The target was an AraC-type arabinose-binding/dimerisation domain-containing protein from Paenibacillaceae.

Target sequence: MQTYDLNNHLESAPKHIGALMGFERTKVLQLQLRAGAFVPEHDTDADVLIIVQKGTAVFDFSGKQVELTPQTLLHMPPLEKHSVRALDEDVEMVVIRIER

Starting minibinder sequence: MSKELREEILDKLYTALIFALEGGKKEAEERVEELMELVAEYIKRKEEEGEEEDTEEDRRYLRLVEEKIQEIKIILSQ

Structure prediction before any mutation:
Amino acid sequence: MQTYDLNNHLESAPKHIGALMGFERTKVLQLQLRAGAFVPEHDTDADVLIIVQKGTAVFDFSGKQVELTPQTLLHMPPLEKHSVRALDEDVEMVVIRIER
Amino acid sequence: MSKELREEILDKLYTALIFALEGGKKEAEERVEELMELVAEYIKRKEEEGEEEDTEEDRRYLRLVEEKIQEIKIILSQ
């Protein structure tokens, strides 16, 4: 078994993404956004699970907004277009990408 | 002003890396093109500002940005 530290990288950049680990068809990424930062609309050819460790992320799915908190789990199927933003506080997320 | 351009470059750099890691090849390639233009503008402004603005910190910043751009290109070539 292994553990992976979820260090904050937002002192040096307005947003950050890095690979934590992967196995089989699964890749685990760390995504962090400073307050007010965002990721423009995109999609991916994989199932995506998202867990928030700190802050609130707002996802927009073609006009439908969904808030993620540390008490929420999000699943997106392949090819679902989305954008994500941090509001008035930084947000730290783990993104699990699973290819079908 | 240089600080603002540095932040803009970092923002676009990590946006491109997000797209590359999530399989958005075309979107990432477009962001790399924009990045290369911004880096060129940054270098131009540093040259116009003279020696006192050409610090070891600026050189480290540019090298890290260039290394990350190469990482993105490697991901996109796979």

Every structure and binding outcome here was computed, and none was measured.

The first candidate put phenylalanine in place of Glu7, which reached from the binder's first helix to form a salt bridge with target Arg34. The Phe7 form was predicted to grip the target about as tightly as the parent, meaning the best design so far. The ring rested against target Pro14, so a nonpolar contact may have made up for the lost charge pair. Only improvements were carried forward, and the parent stayed as it was.

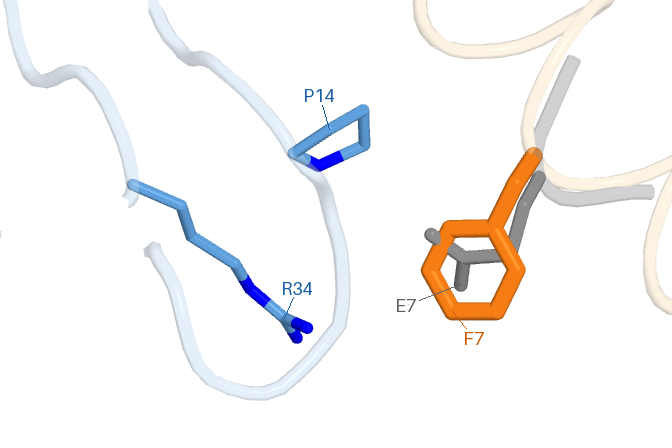
Phenylalanine (orange) in place of binder Glu7 (gray), with target Pro14 and Arg34 in blue. Throughout, dashed lines are the polar contacts of just the one model drawn; the discussion ignores those that don't recur across predictions.

Next came alanine in place of Glu22, farther along the same helix, which hydrogen-bonded to target His42 and, through its backbone, to target Thr44. Carrying Ala22, the binder formed a predicted interaction that roughly matched the parent's. The His42 bond disappeared, the backbone bond survived, and binder Ile18 gained contact with target Lys15. The glutamate side chain apparently offered little net benefit.

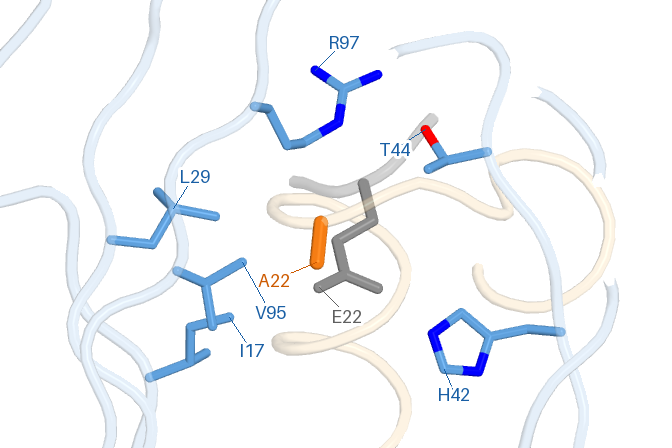
Alanine in place of binder Glu22, with target residues including His42, Thr44 and Arg97.

Glutamine was then tried in place of Tyr14, whose ring lay midway along the first helix against target Ala13, Lys15 and His16. Predicted affinity diminished versus the parent. Of those partners, glutamine kept only Lys15, suggesting that a slim, polar side chain could not cover the same surface. Binder Glu27 also came near target Asp43, possibly adding repulsion between like charges.

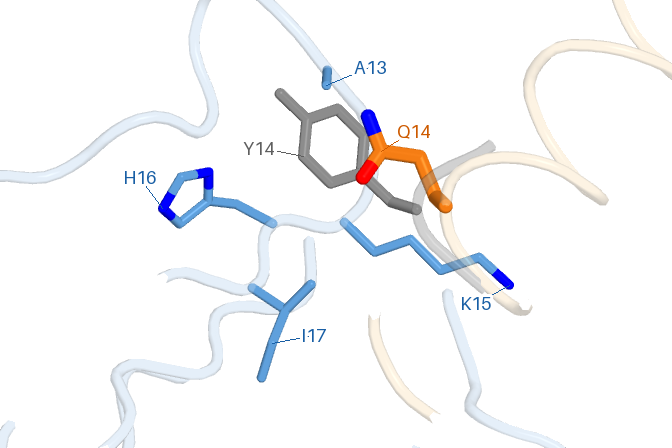
Glutamine in place of binder Tyr14, with target Ala13, Lys15, His16 and Ile17.

Another candidate had tryptophan in place of Glu22, the binder's hydrogen-bonding partner for target His42 and Thr44. The modelled interface was plausibly as stable as before. Tryptophan preserved the backbone bond and spread across target Ile17, Leu31, His42, Thr44 and Val95. The contacts do not explain why so much extra packing brought no gain.

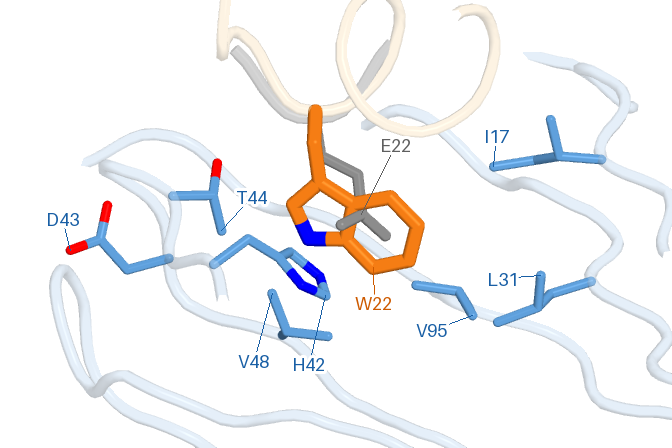
Tryptophan in place of binder Glu22, with target residues including Ile17, Leu31, His42, Thr44 and Val95.

In the loop after the binder's first helix, glutamine went in place of Gly24, which had no lasting contact with the target. The predicted binding verdict was favorable. Gln24 hydrogen-bonded to both the backbone and the side chain of target Asp43. An amide can donate and accept hydrogen bonds, which probably suited this polar target loop and extended the interface. This candidate became the parent.

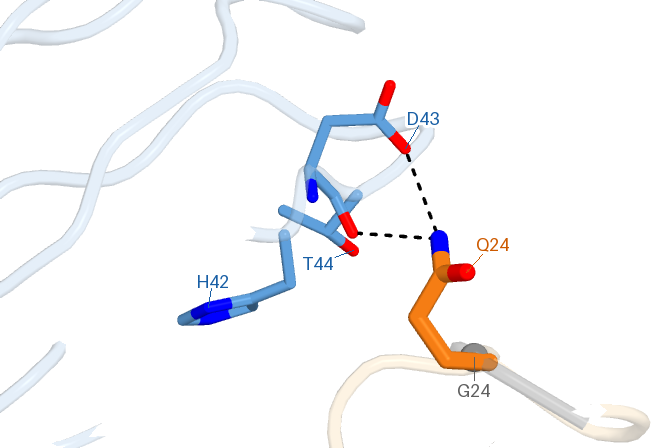
Glutamine in place of binder Gly24, with target His42, Asp43 and Thr44.

On the new parent, leucine was put in place of Tyr14, the ring covering target Ala13, Lys15 and His16. The Leu14 form was predicted to grip the target far less tightly. Leucine touched target Pro14 and Lys15, while elsewhere binder Glu7 lost its salt bridge to target Arg34 and binder Phe19 left target Pro40. Hydrophobicity alone seemed insufficient, and the tyrosine's shape may have helped seat the whole helix.

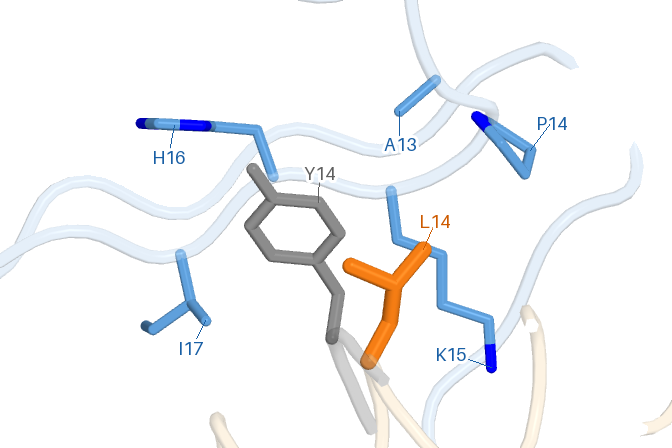
Leucine in place of binder Tyr14, with the target stretch from Ala13 to Ile17.

The next substitution was tryptophan in place of Phe19, a first-helix residue nestled against target Pro40 and His42. Carrying Trp19, the binder formed a weaker predicted interaction than the parent did. The larger ring kept those partners and added target Val39, but binder Thr15 lost contact with target Pro40. The extra bulk may have disturbed the neighboring fit.

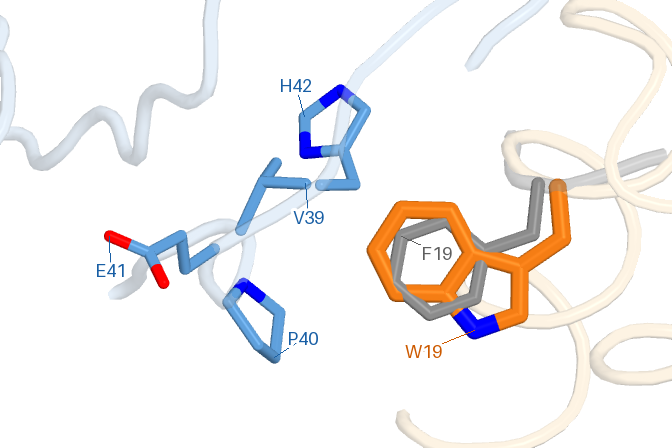
Tryptophan in place of binder Phe19, with target Val39, Pro40, Glu41 and His42.

Histidine was tested in place of Glu7, the binder's salt-bridge partner for target Arg34. Computed affinity fell below that of the parent. Like phenylalanine earlier, histidine traded the salt bridge for contact with target Pro14. Its smaller, more polar ring perhaps compensated less well, although the two substitutions were made on different parents.

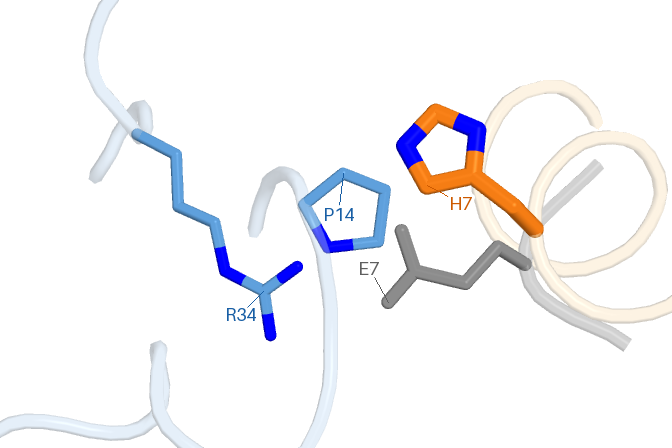
Histidine in place of binder Glu7, with target Pro14 and Arg34.

One helical turn along, phenylalanine went in place of Leu10, which in this parent leaned on target Ala13. The modelled interface was plausibly much less stable. The ring reached target Ala13 and Pro14, but the salt bridge between binder Glu7 and target Arg34 was lost. A bulkier, stiffer side chain against this target loop may have pushed that end of the helix out of position.

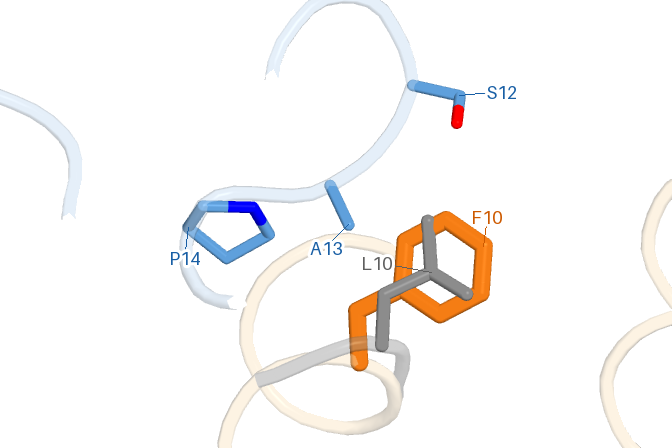
Phenylalanine in place of binder Leu10, with target Ser12, Ala13 and Pro14.

Methionine was then placed in the first helix in place of Ile18, which sat on a hydrophobic patch formed by target strand residues Ile17, Leu31 and Val39. For this substitution, the computed binding verdict was unfavorable. Methionine kept target Ile17 and Val39 but exchanged Leu31 for His42. Binder Glu22 gained packing against target Thr44, while binder Phe19 lost target Pro40. Compact, branched isoleucine probably fitted the patch better than a long, flexible chain.

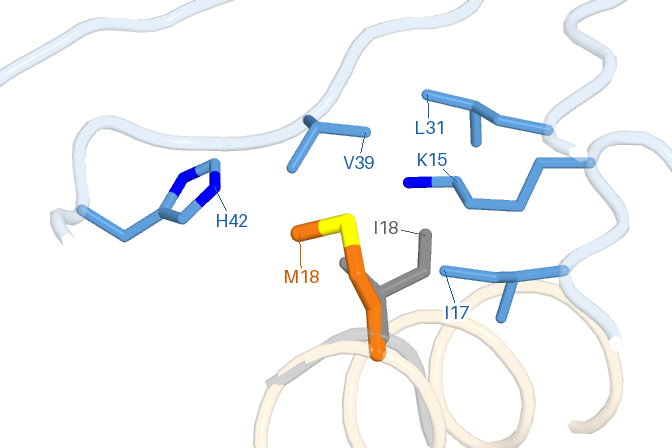
Methionine in place of binder Ile18, with target residues including Ile17, Leu31, Val39 and His42.

The following candidate carried phenylalanine in place of Asp11, a first-helix residue salt-bridged to target Lys15. The Phe11 form was expected to hold the target far less tightly. The prediction gave no reliable placement, so new contacts could not be read. Losing the charge pair, adding a bulky ring, or both could have been responsible.

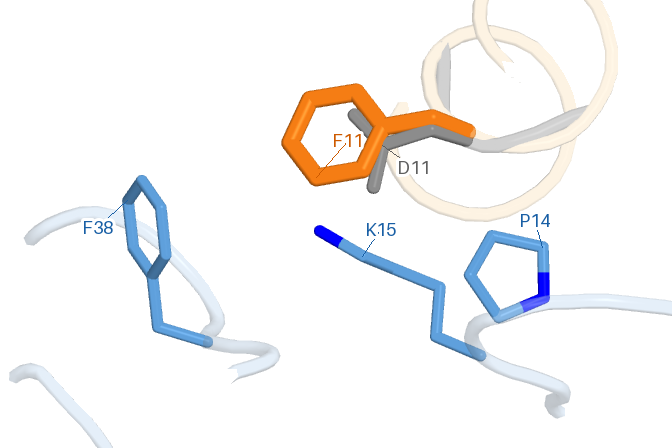
Phenylalanine in place of binder Asp11, overlaid on the parent's pose, with target Pro14, Lys15 and Phe38.

Glutamate was tried in place of Tyr14, the binder's contact with target Ala13, Lys15 and His16. With Glu14, the predicted interaction was far weaker than the parent's. Glutamate still touched target Lys15 and His16 and hydrogen-bonded to the backbone of target Ile17. However, it missed Ala13, and binder Phe19 parted from target Pro40. The new bond apparently could not replace the ring's broad packing.

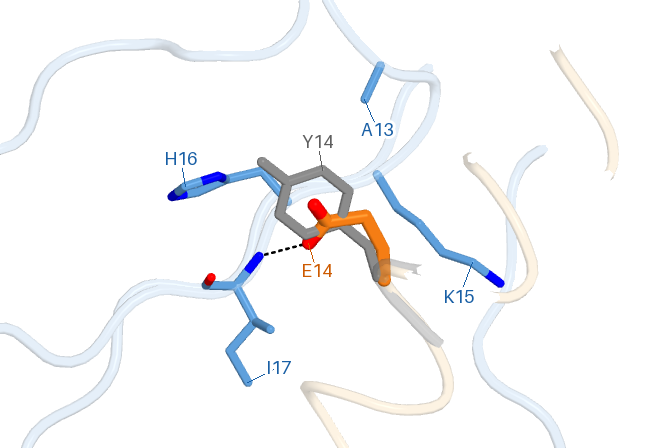
Glutamate in place of binder Tyr14, with target Ala13, Lys15, His16 and Ile17.

On the binder's second helix, phenylalanine went in place of Arg31, which only grazed target Pro40. Predicted affinity was retained at about the parent's level. Phenylalanine found no consistent partner on the target, suggesting that this position was too peripheral to contribute much. Arg31 was kept.

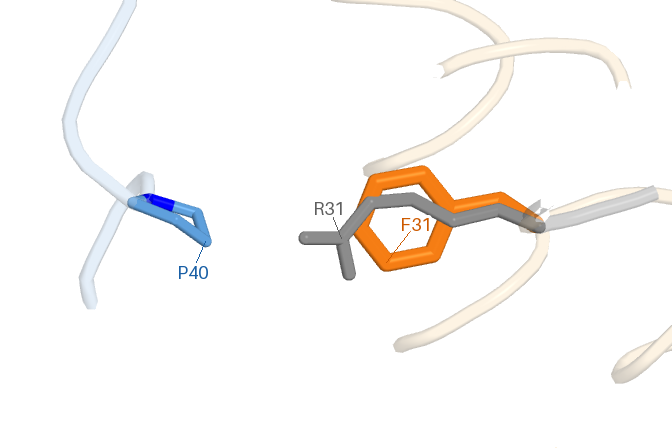
Phenylalanine in place of binder Arg31, with target Pro40.

Back on the first helix, glycine was put in place of Phe19, whose ring met target Pro40 and His42. The computed interface was plausibly less stable. Glycine made no sustained contact with the target, and it also tends to loosen helices. Together with the tryptophan result, this suggested that the site suited a side chain of about phenylalanine's size.

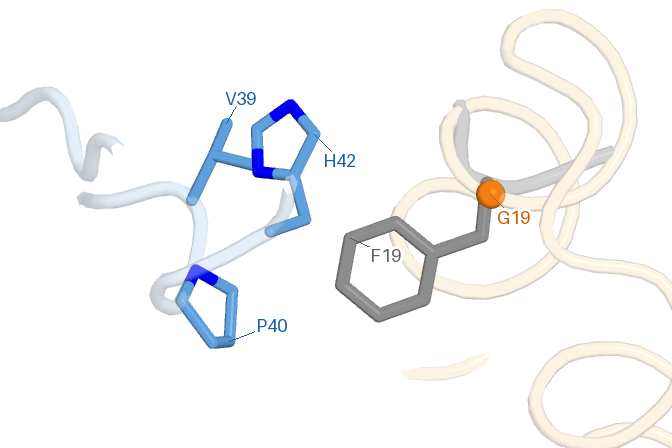
Glycine in place of binder Phe19, with target Val39, Pro40 and His42.

Another candidate had histidine in place of Tyr14, which lay along target Ala13, Lys15 and His16. The predicted binding verdict was strongly unfavorable. Histidine contacted target Lys15 and His16 and hydrogen-bonded to the Lys15 backbone, but binder Phe19 slipped off target Pro40. Like every other replacement at this position, it did not touch target Ala13, so tyrosine's reach probably mattered as well as its aromatic character.

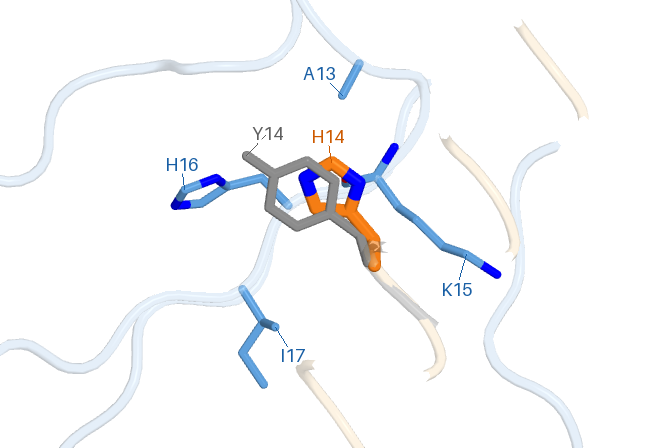
Histidine in place of binder Tyr14, with target Ala13, Lys15, His16 and Ile17.

Glutamate in place of Asp11 lengthened the binder side chain paired with target Lys15 while keeping its charge. The Glu11 form was predicted to grip the target much less tightly. Its own salt bridge persisted, but the one between binder Glu7 and target Arg34 broke. Accommodating the extra methylene may have shifted the helix, which would make length as important as charge here.

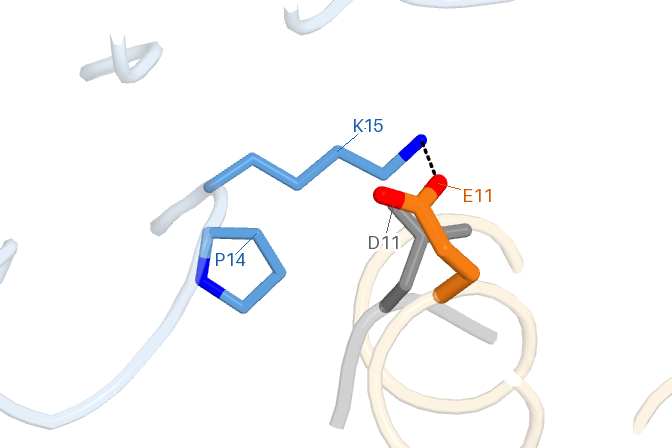
Glutamate in place of binder Asp11, with target Pro14 and Lys15.

Near the end of the first helix, glutamate went in place of Leu21, which rested on target Ile17 and Leu29. Carrying Glu21, the binder formed a modelled interaction about equal to the parent's. Glutamate maintained that packing and added a salt bridge to target Lys27. The cost of bringing a charge beside nonpolar residues may have cancelled the benefit, and Leu21 stayed.

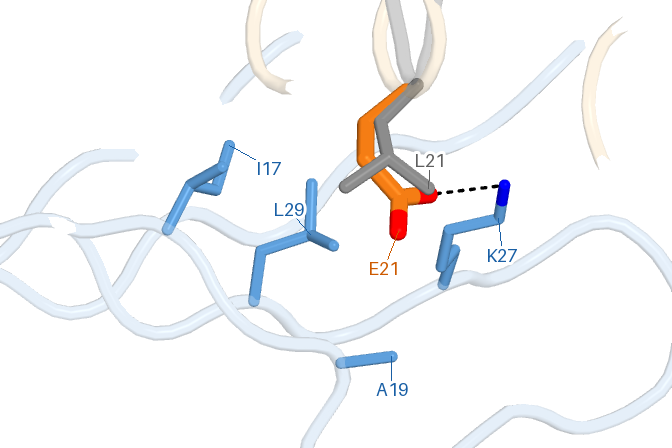
Glutamate in place of binder Leu21, with target Ile17, Ala19, Lys27 and Leu29.

On the binder's third helix, lysine was tried in place of Arg60, which had no regular contact with the target. Computed affinity was essentially retained. Lysine did not engage the target either, so exchanging one positive side chain for another presumably left the interface undisturbed. The parent was unchanged.

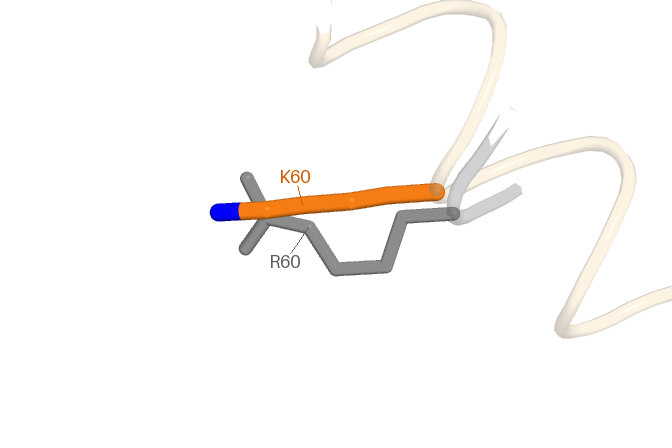
Lysine in place of binder Arg60, with no target residue near enough to be drawn.

Alanine in place of Glu22 was then tested on the parent containing Gln24, where the glutamate made only its backbone hydrogen bond to target Thr44. The modelled interface was plausibly more stable, and the substitution was kept. Alanine made the same backbone bond, so the contacts alone do not explain the gain. In the starting design, where this substitution was neutral, it had cost a hydrogen bond to target His42. With that bond already absent, removing an unpaired negative charge near target Asp43 may have become a net benefit.

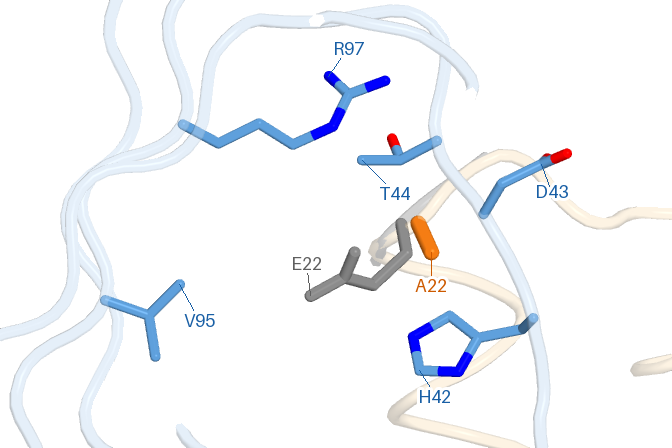
Alanine in place of binder Glu22, with target residues including His42, Asp43 and Thr44.

The best design overall combined glutamine in place of Gly24 with alanine in place of Glu22. It was predicted to bind far better than the starting design, and its interface was modelled with confidence.

Final binder sequence: MSKELREEILDKLYTALIFALAGQKKEAEERVEELMELVAEYIKRKEEEGEEEDTEEDRRYLRLVEEKIQEIKIILSQ

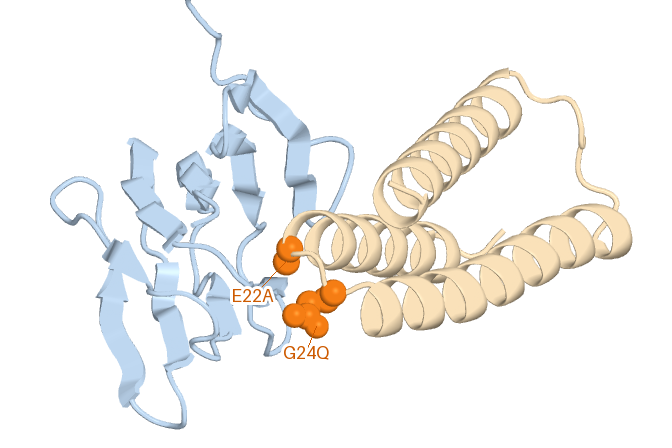
The whole final complex, with the target in pale blue, the binder in pale orange, and the substituted binder side chains Ala22 and Gln24 as orange spheres.

Taken together, the predictions favored a binder that laid its first helix along the target with closely fitted side chains. The most sensitive binder positions called for tyrosine at 14, spanning target Ala13, Lys15 and His16, a short aspartate at 11, paired with target Lys15, and leucine at 10, beside target Ala13. Branched Ile18 suited the target's hydrophobic patch of Ile17, Leu31 and Val39, while Phe19 suited target Pro40 and His42. Binder Thr15 and Leu17 also touched the target but were never varied. Around the end of the helix, the predictions preferred glutamine at 24 to hydrogen-bond with target Asp43 and, once that was present, a small, uncharged alanine at 22.

The models allowed some latitude at the edges, where binder Glu7 could give way to phenylalanine, though histidine fared worse, and binder Leu21 could give way to glutamate. The substitutions tried on the other helices made little difference. What the predictions disfavored was a smaller residue at binder position 14, a longer or bulkier one at 10 or 11, a flexible methionine at 18, and either enlarging or removing the ring at 19. Added contacts were no guarantee of better predicted binding, particularly when existing ones elsewhere along the helix were lost.